Supplementary Note: Sequence variants of a helical minibinder against a toxin-binding domain from Marinobacter

The most distinctive residue of the site was a tryptophan, set among valines, tyrosines and a few polar and acidic side chains on the target's surface. The target was the Antitoxin Xre/MbcA/ParS-like toxin-binding domain-containing protein from unclassified Marinobacter. The binder was a 92-residue helical minibinder. All structures and all binding effects described here were computed; none was measured.

Target sequence: MTTATQKNNEIDDRQVLGKAFCNAAETLGISRADAAGIIGRERTGVARDGIDPKSKAGELALMLIRVYRGLYAVVGGDQENMRHWVATDNQYFGQSPRQMIESCQGLVRVLMYLDAIRGKV
Starting binder sequence: MTLEEIAKALIEELAKRKNPKNPEEFRKALSEAFGEVFKKLKTKEERHAFYYILPKVLFNFVDDVAGDDEERKKELRKVMFEFFMEVNKKNQ

Replacements are written with the prefix "p.", followed by the original residue, its position and the new residue. They always refer to the binder, and target residues are identified as such. Each variant was built on the best design so far and compared with it. At the outset this was the starting design, for which the model gave no dependable placement on the target, so no contacts could be assigned to it.

Variant 1. Two replacements were combined: p.Tyr52Gln in helix 3 and p.Phe81Met in helix 4. The variant was predicted to bind the target less avidly than the best design so far, and the starting design was retained. Glutamine is polar and lacks tyrosine's ring, whereas methionine keeps position 81 hydrophobic but flexible. Neither protein had a dependable placement, so contacts could not explain the result or divide it between the two changes.

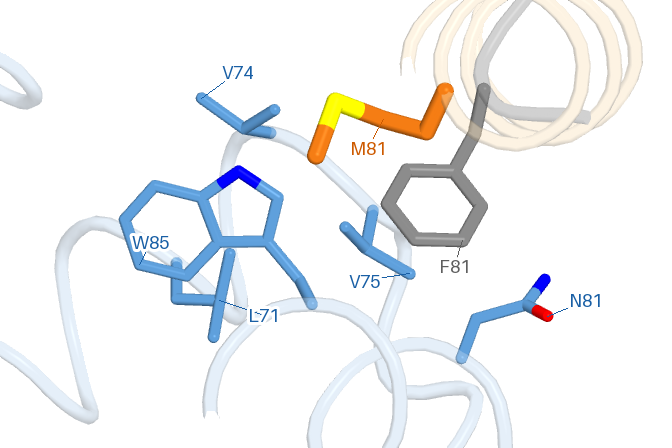
Close-up of p.Phe81Met (old side chain gray, new one orange) with target residues Leu71, Val74, Val75, Asn81 and Trp85 in blue. The close-ups each come from a single predicted structure, whose polar contacts are dashed; the text follows the consensus of the predictions, so the two can differ.

Variant 2. The replacements were p.Tyr51Phe in helix 3, which removed a hydroxyl, and p.Asn88Leu in helix 4, which exchanged an amide for a hydrocarbon side chain. Predicted binding to the target dropped, and the starting design was kept. No dependable interface was modelled before or after. One possible reason is that leucine cannot form the side-chain hydrogen bonds open to asparagine, but the two changes were not separated.

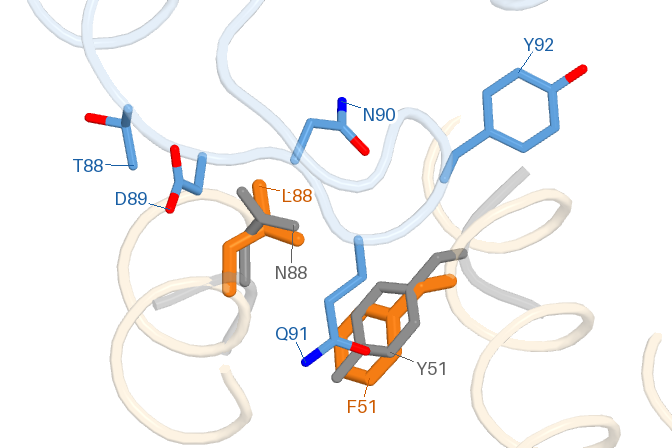
Close-up of p.Asn88Leu and p.Tyr51Phe with target residues Thr88, Asp89, Asn90, Gln91 and Tyr92.

Variant 3. Helix 3 received both replacements, p.His48Tyr and p.Lys56His. If tested, this variant would be expected to come out behind the best design so far, which remained the starting design. The placement was again undependable on both sides of the comparison. Replacing lysine with histidine gives up most of a positive charge, which may have contributed, although no modelled contact was available to support that inference.

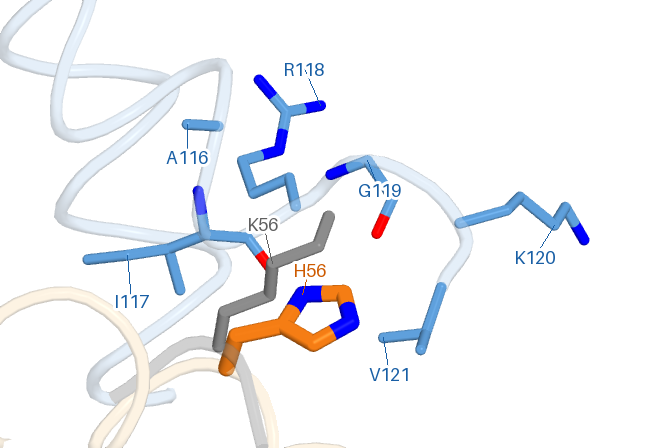
Close-up of p.Lys56His with target residues Ala116, Ile117, Arg118, Gly119, Lys120 and Val121.

Variant 4. Two phenylalanines were replaced by aliphatic side chains: p.Phe59Met in helix 3 and p.Phe81Ile in helix 4. The predicted effect on binding was detrimental, and the starting design stood. Both positions stayed hydrophobic but lost their aromatic rings. With no dependable placement in either case, the contacts could not show whether one loss, or both, mattered.

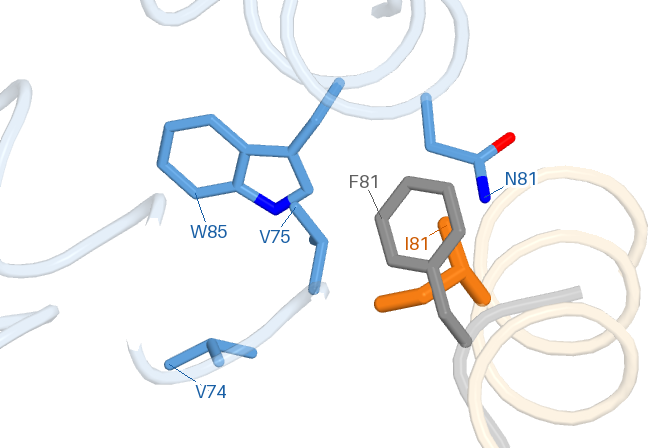
Close-up of p.Phe81Ile with target residues Val74, Val75, Asn81 and Trp85.

Variant 5. The replacements were p.Lys56Ala in helix 3, which removed a long charged side chain, and p.Asn91Pro near the end of helix 4. The variant was predicted to bind the target less avidly than the best design so far, so the starting design was carried on. No contacts could be assigned before or after. Proline often disrupts helices and cannot donate a backbone hydrogen bond, which may have played a part; the share due to alanine was not resolved.

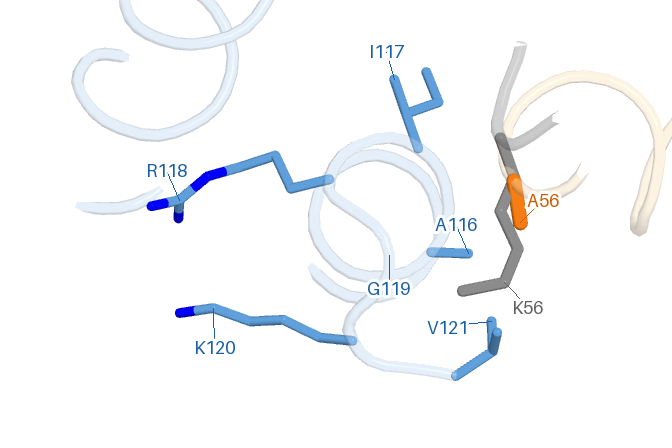
Close-up of p.Lys56Ala with target residues Ala116, Ile117, Arg118, Gly119, Lys120 and Val121.

Variant 6. The replacements were p.Phe59Tyr in helix 3 and p.Asn91His in helix 4. Predicted binding to the target rose by a large margin, and this variant became the best design so far. It also had a dependable modelled interface, which the starting design lacked. Tyr59 of the binder lay against Val74, Ile117 and Arg118 of the target. A tyrosine, aromatic yet polar at its tip, may suit that mixed surface. His91 formed a hydrogen bond to target Gln91 through its backbone, so that contact did not demonstrate a role for the imidazole. The gain belonged to the pair.

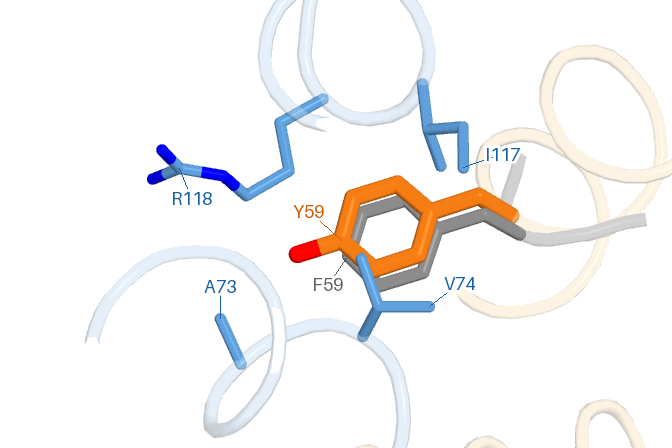
Close-up of p.Phe59Tyr with target residues Ala73, Val74, Ile117 and Arg118.

Variant 7. Neighboring positions in helix 4 were changed by p.Phe81Leu and p.Glu82Gly. If tested, this variant would be expected to come out far behind the best design so far, which was left unchanged. Before the change, Phe81 lay against target Val75, Asn81 and Trp85. Glu82 hydrogen-bonded to target Asn81, despite sitting near the like-charged Asp78. Afterwards the model no longer gave a dependable placement. Glycine has no side chain to hydrogen-bond and tends to loosen helices, a possible cause, but the leucine was not tested apart from it.

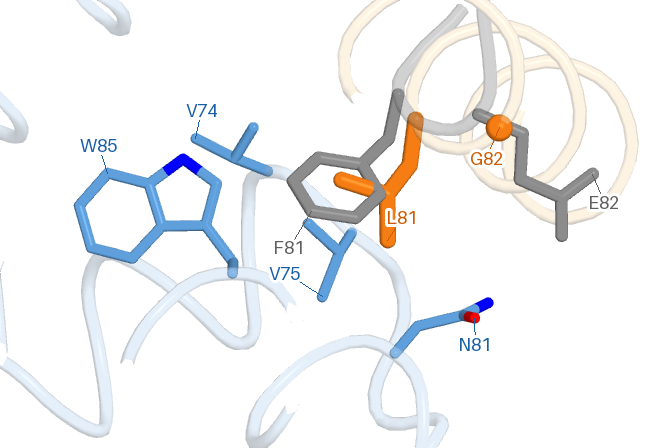
Close-up of p.Phe81Leu and p.Glu82Gly with target residues Val74, Val75, Asn81 and Trp85.

Variant 8. Helix 4 carried p.Phe81Met and p.Met85Phe, in effect trading the two side-chain types between positions. The predicted effect on binding was strongly detrimental, and the variant was not carried forward. Phe81 had contacted target Val75, Asn81 and Trp85, while Met85 had rested on His84, Trp85 and Thr88. The dependable placement was lost. Both new side chains are hydrophobic, so loss of hydrophobic character is an unlikely explanation, and the contacts offered no other.

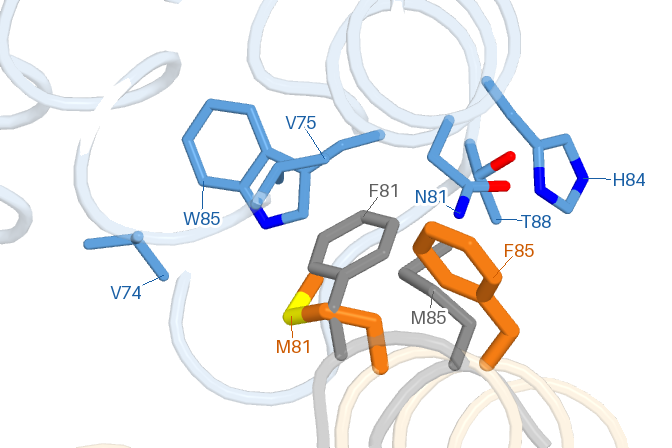
Close-up of p.Met85Phe and p.Phe81Met with target residues Val74, Val75, Asn81, His84, Trp85 and Thr88.

Variant 9. The replacements were p.Tyr52His in helix 3 and p.Lys74Ser at the start of helix 4. The variant was predicted to bind the target about as well as the best design so far, which was nevertheless retained. Residue 52 lay against target Tyr92 both as tyrosine and as histidine. Residue 74 likewise kept its contact with target Gly76. Histidine, like tyrosine, is aromatic and polar, which may be why the exchange was tolerated.

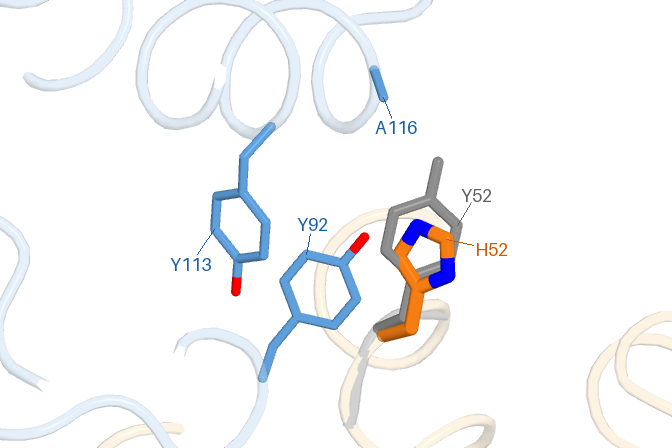
Close-up of p.Tyr52His with target residues Tyr92, Tyr113 and Ala116.

Variant 10. The replacements were p.His48Tyr in helix 3 and p.Phe84Ser in helix 4. Predicted binding to the target dropped, and the best design so far was kept. His48 had hydrogen-bonded through its side chain to the backbone of target Tyr92 and had lain against that residue; Tyr48 made only a marginal contact with Gln91. Phe84 had grazed Trp85, Asn90 and Tyr113, whereas Ser84 made no lasting contact. A new contact between binder Asn60 and target Val121 did not compensate. The lost polar contact at position 48 may have weighed most, though the changes were made together.

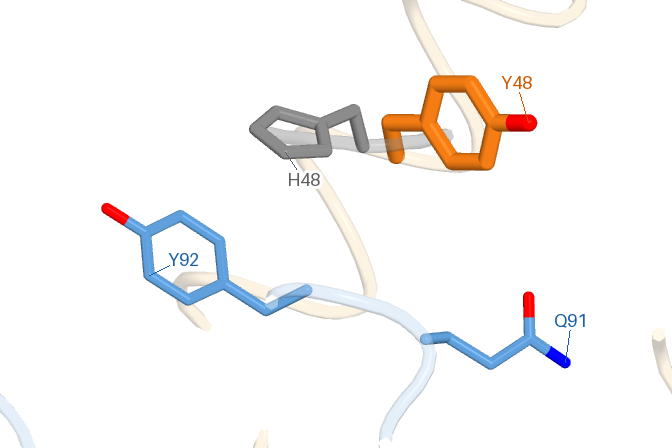
Close-up of p.His48Tyr with target residues Gln91 and Tyr92.

Variant 11. Two serines were introduced in helix 4, p.Glu82Ser and p.Asn88Ser. If tested, this variant would be expected to come out behind the best design so far, which stayed in place. Glu82 had hydrogen-bonded to target Asn81; Ser82 only grazed it. The Asn88 side chain had hydrogen-bonded to the backbone of target Asp89 and Gln91, but Ser88 kept only a backbone-to-backbone bond with Gln91. The salt bridge from binder Lys78 to target Asp78 also disappeared. Phe81 gained contacts with Leu71 and Val74, and Tyr52 one with Tyr113. Serine's shorter reach may explain the lost side-chain bonds.

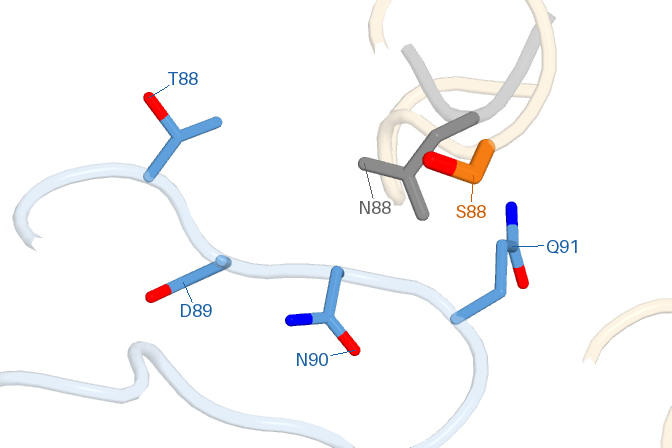
Close-up of p.Asn88Ser with target residues Thr88, Asp89, Asn90 and Gln91.

Variant 12. Two histidines were placed in helix 4 by p.Arg77His and p.Glu82His. The predicted effect on binding was strongly detrimental, and the best design so far was unchanged. Arg77 had made only light contact with target Ala73, Val74, Val75 and Gly76. Glu82 had hydrogen-bonded to Asn81 while facing like charge at Asp78. The variant had no dependable placement. Removing the like charge brought no predicted benefit, perhaps because the bond to Asn81 mattered more, but the change at Arg77 clouds that inference.

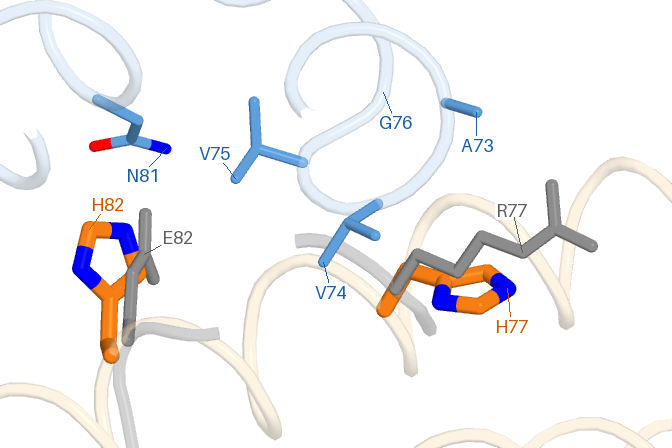
Close-up of p.Arg77His and p.Glu82His with target residues Ala73, Val74, Val75, Gly76 and Asn81.

Variant 13. The replacements, both in helix 4, were p.Arg77Gln, which removed a positive charge, and p.Asn88Asp, which added a negative one. The variant was predicted to bind the target far less avidly than the best design so far and was not carried forward. Asn88 had bonded through its side chain to the backbone of target Asp89 and Gln91, and Arg77 had touched the Ala73 to Gly76 stretch lightly. No dependable interface remained. An aspartate close to target Asp89 may have been repelled, although the loss at Arg77 was not excluded as a cause.

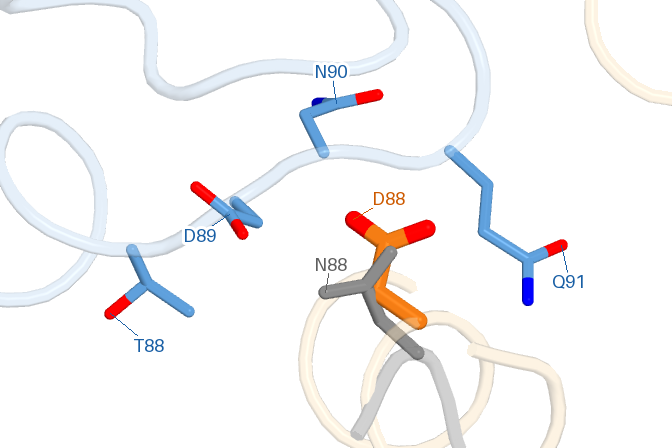
Close-up of p.Asn88Asp with target residues Thr88, Asp89, Asn90 and Gln91.

Variant 14. The replacements were p.Tyr52Phe in helix 3 and p.Met80Ile in helix 4. Predicted binding to the target dropped sharply, and the best design so far was retained. Tyr52 had lain against target Tyr92, and Met80 had only grazed Val74. Both contacts vanished along with the dependable placement. Phenylalanine keeps the ring and loses only the hydroxyl, so the earlier contacts did not account for so large a fall.

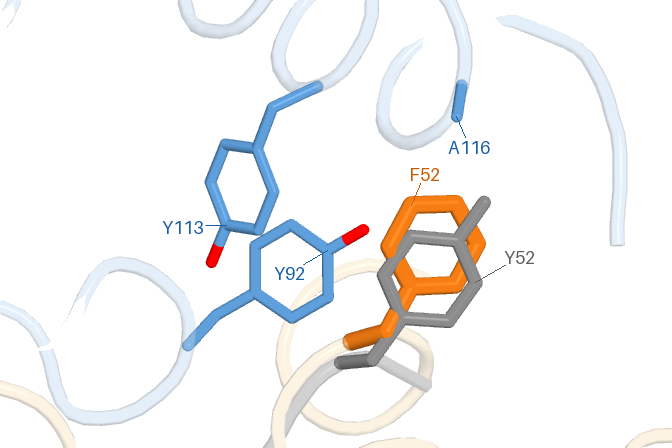
Close-up of p.Tyr52Phe with target residues Tyr92, Tyr113 and Ala116.

Variant 15. Two tyrosines of helix 3 were changed by p.Tyr52Arg and p.Tyr59His. If tested, this variant would be expected to come out far behind the best design so far, which was kept. Tyr52 had rested on target Tyr92, and Tyr59 on Val74, Ile117 and Arg118. Neither contact survived in a dependable placement. Histidine is smaller than tyrosine and may have covered less of the second surface, but the arginine could equally have been responsible.

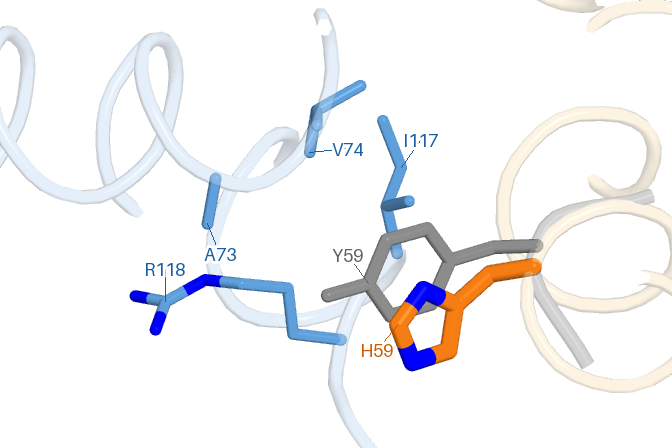
Close-up of p.Tyr59His, with the variant laid onto the earlier design's pose, and target residues Ala73, Val74, Ile117 and Arg118.

Variant 16. The replacements were p.Tyr51Trp in helix 3 and p.Phe81Met in helix 4. The predicted effect on binding was strongly favorable, and this variant became the best design so far. Tyr51 had contacted only target Gln91; Trp51 reached both Gln91 and Tyr92, perhaps because its aromatic surface is larger. Residue 81 gave up Asn81, gained Val74, and kept Val75 and Trp85. Binder Asn60 now met Val121, and Glu82 and Met85 met Asn81. In exchange, the side-chain bond from Asn88 to the Asp89 backbone was lost, as were the contacts of Met85 with Thr88 and of Gln92 with Gln91. The same methionine had appeared in two unfavorable combinations, so the gain could not be assigned to it alone.

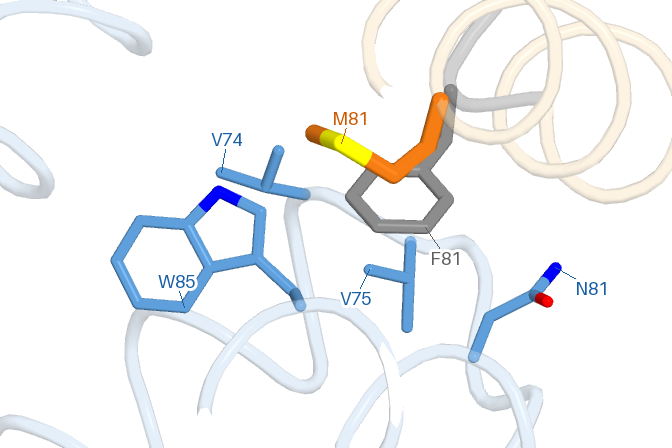
Close-up of p.Phe81Met with target residues Val74, Val75, Asn81 and Trp85.

Variant 17. The replacements were p.Asn60Gln in helix 3 and p.Met85Phe in helix 4. The variant was predicted to bind the target less avidly than the best design so far, which was left as it was. Asn60 had hydrogen-bonded through its side chain to the backbone of target Gly119 and lain against Val121; Gln60 only grazed Val121. Phe85 kept the contacts of Met85 with Asn81, His84 and Trp85. Glu82 lost its contacts with Asn81, and Lys89 its contact with Thr88, while Asn88 regained its bond to the Asp89 backbone. Glutamine's extra length may have suited the Gly119 contact poorly, though the phenylalanine's effect was not isolated.

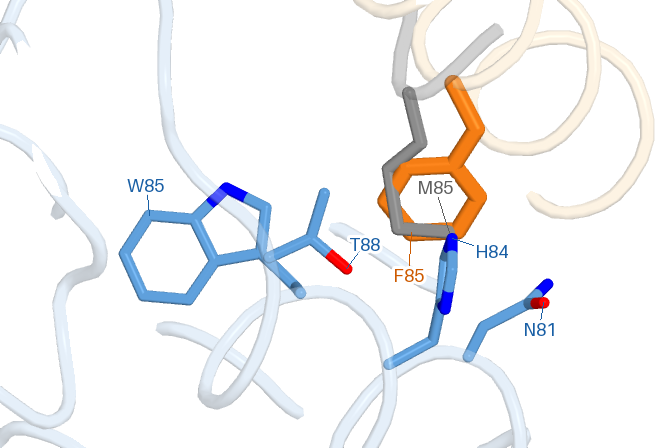
Close-up of p.Met85Phe with target residues Asn81, His84, Trp85 and Thr88.

The overall best design was Variant 16, which carried p.Tyr51Trp, p.Phe59Tyr, p.Phe81Met and p.Asn91His. It was predicted to bind far better than the starting design, with a dependable modelled interface.

Final binder sequence: MTLEEIAKALIEELAKRKNPKNPEEFRKALSEAFGEVFKKLKTKEERHAFWYILPKVLYNFVDDVAGDDEERKKELRKVMMEFFMEVNKKHQ

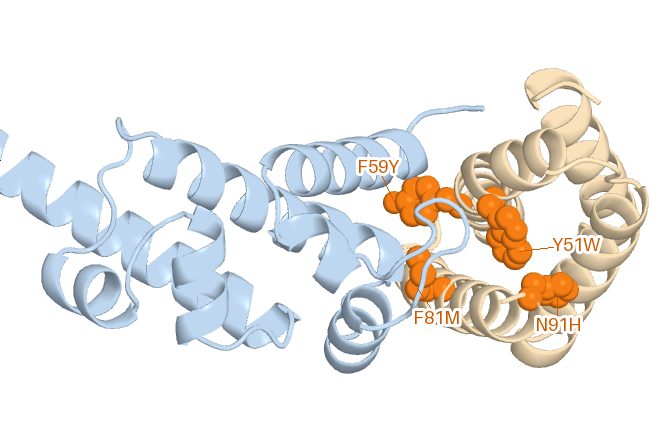
The whole final complex, with the target in pale blue, the binder in pale orange and the side chains that differ from the start as orange spheres.

What this target wanted from a binder, according to the predictions, was chiefly two helices with different tasks. Helix 3 met target Gln91 and Tyr92 with aromatic side chains: Trp51, Tyr52 and His48, the last also hydrogen-bonding to the Tyr92 backbone. At position 52, histidine was tolerated, while glutamine, phenylalanine and arginine appeared only in unfavorable pairs. Further along, the predictions favored tyrosine at 59, against Val74, Ile117 and Arg118, and asparagine at 60, bonded to the Gly119 backbone. Lys56 lay against Ile117, Gly119 and Val121 and bonded to the Lys120 backbone, so the predictions favor keeping it.

Helix 4 supplied hydrophobic side chains to the surface around target Trp85. Met81 and Met85 filled this role in the final design, but the merit of methionine at 81 depended on its partners. Polar contacts surrounded them: Lys78 paired with Asp78, Glu82 bonded to Asn81, and Asn88 bonded to the Gln91 backbone. Every replacement tried at 82 or 88 was predicted to fare worse, always alongside another change.

The predictions therefore favor keeping those polar side chains, avoiding added negative charge near target Asp89, and avoiding glycine or proline within helix 4. Because every variant combined two replacements, these remain lessons about combinations, and single replacements would be needed to separate them.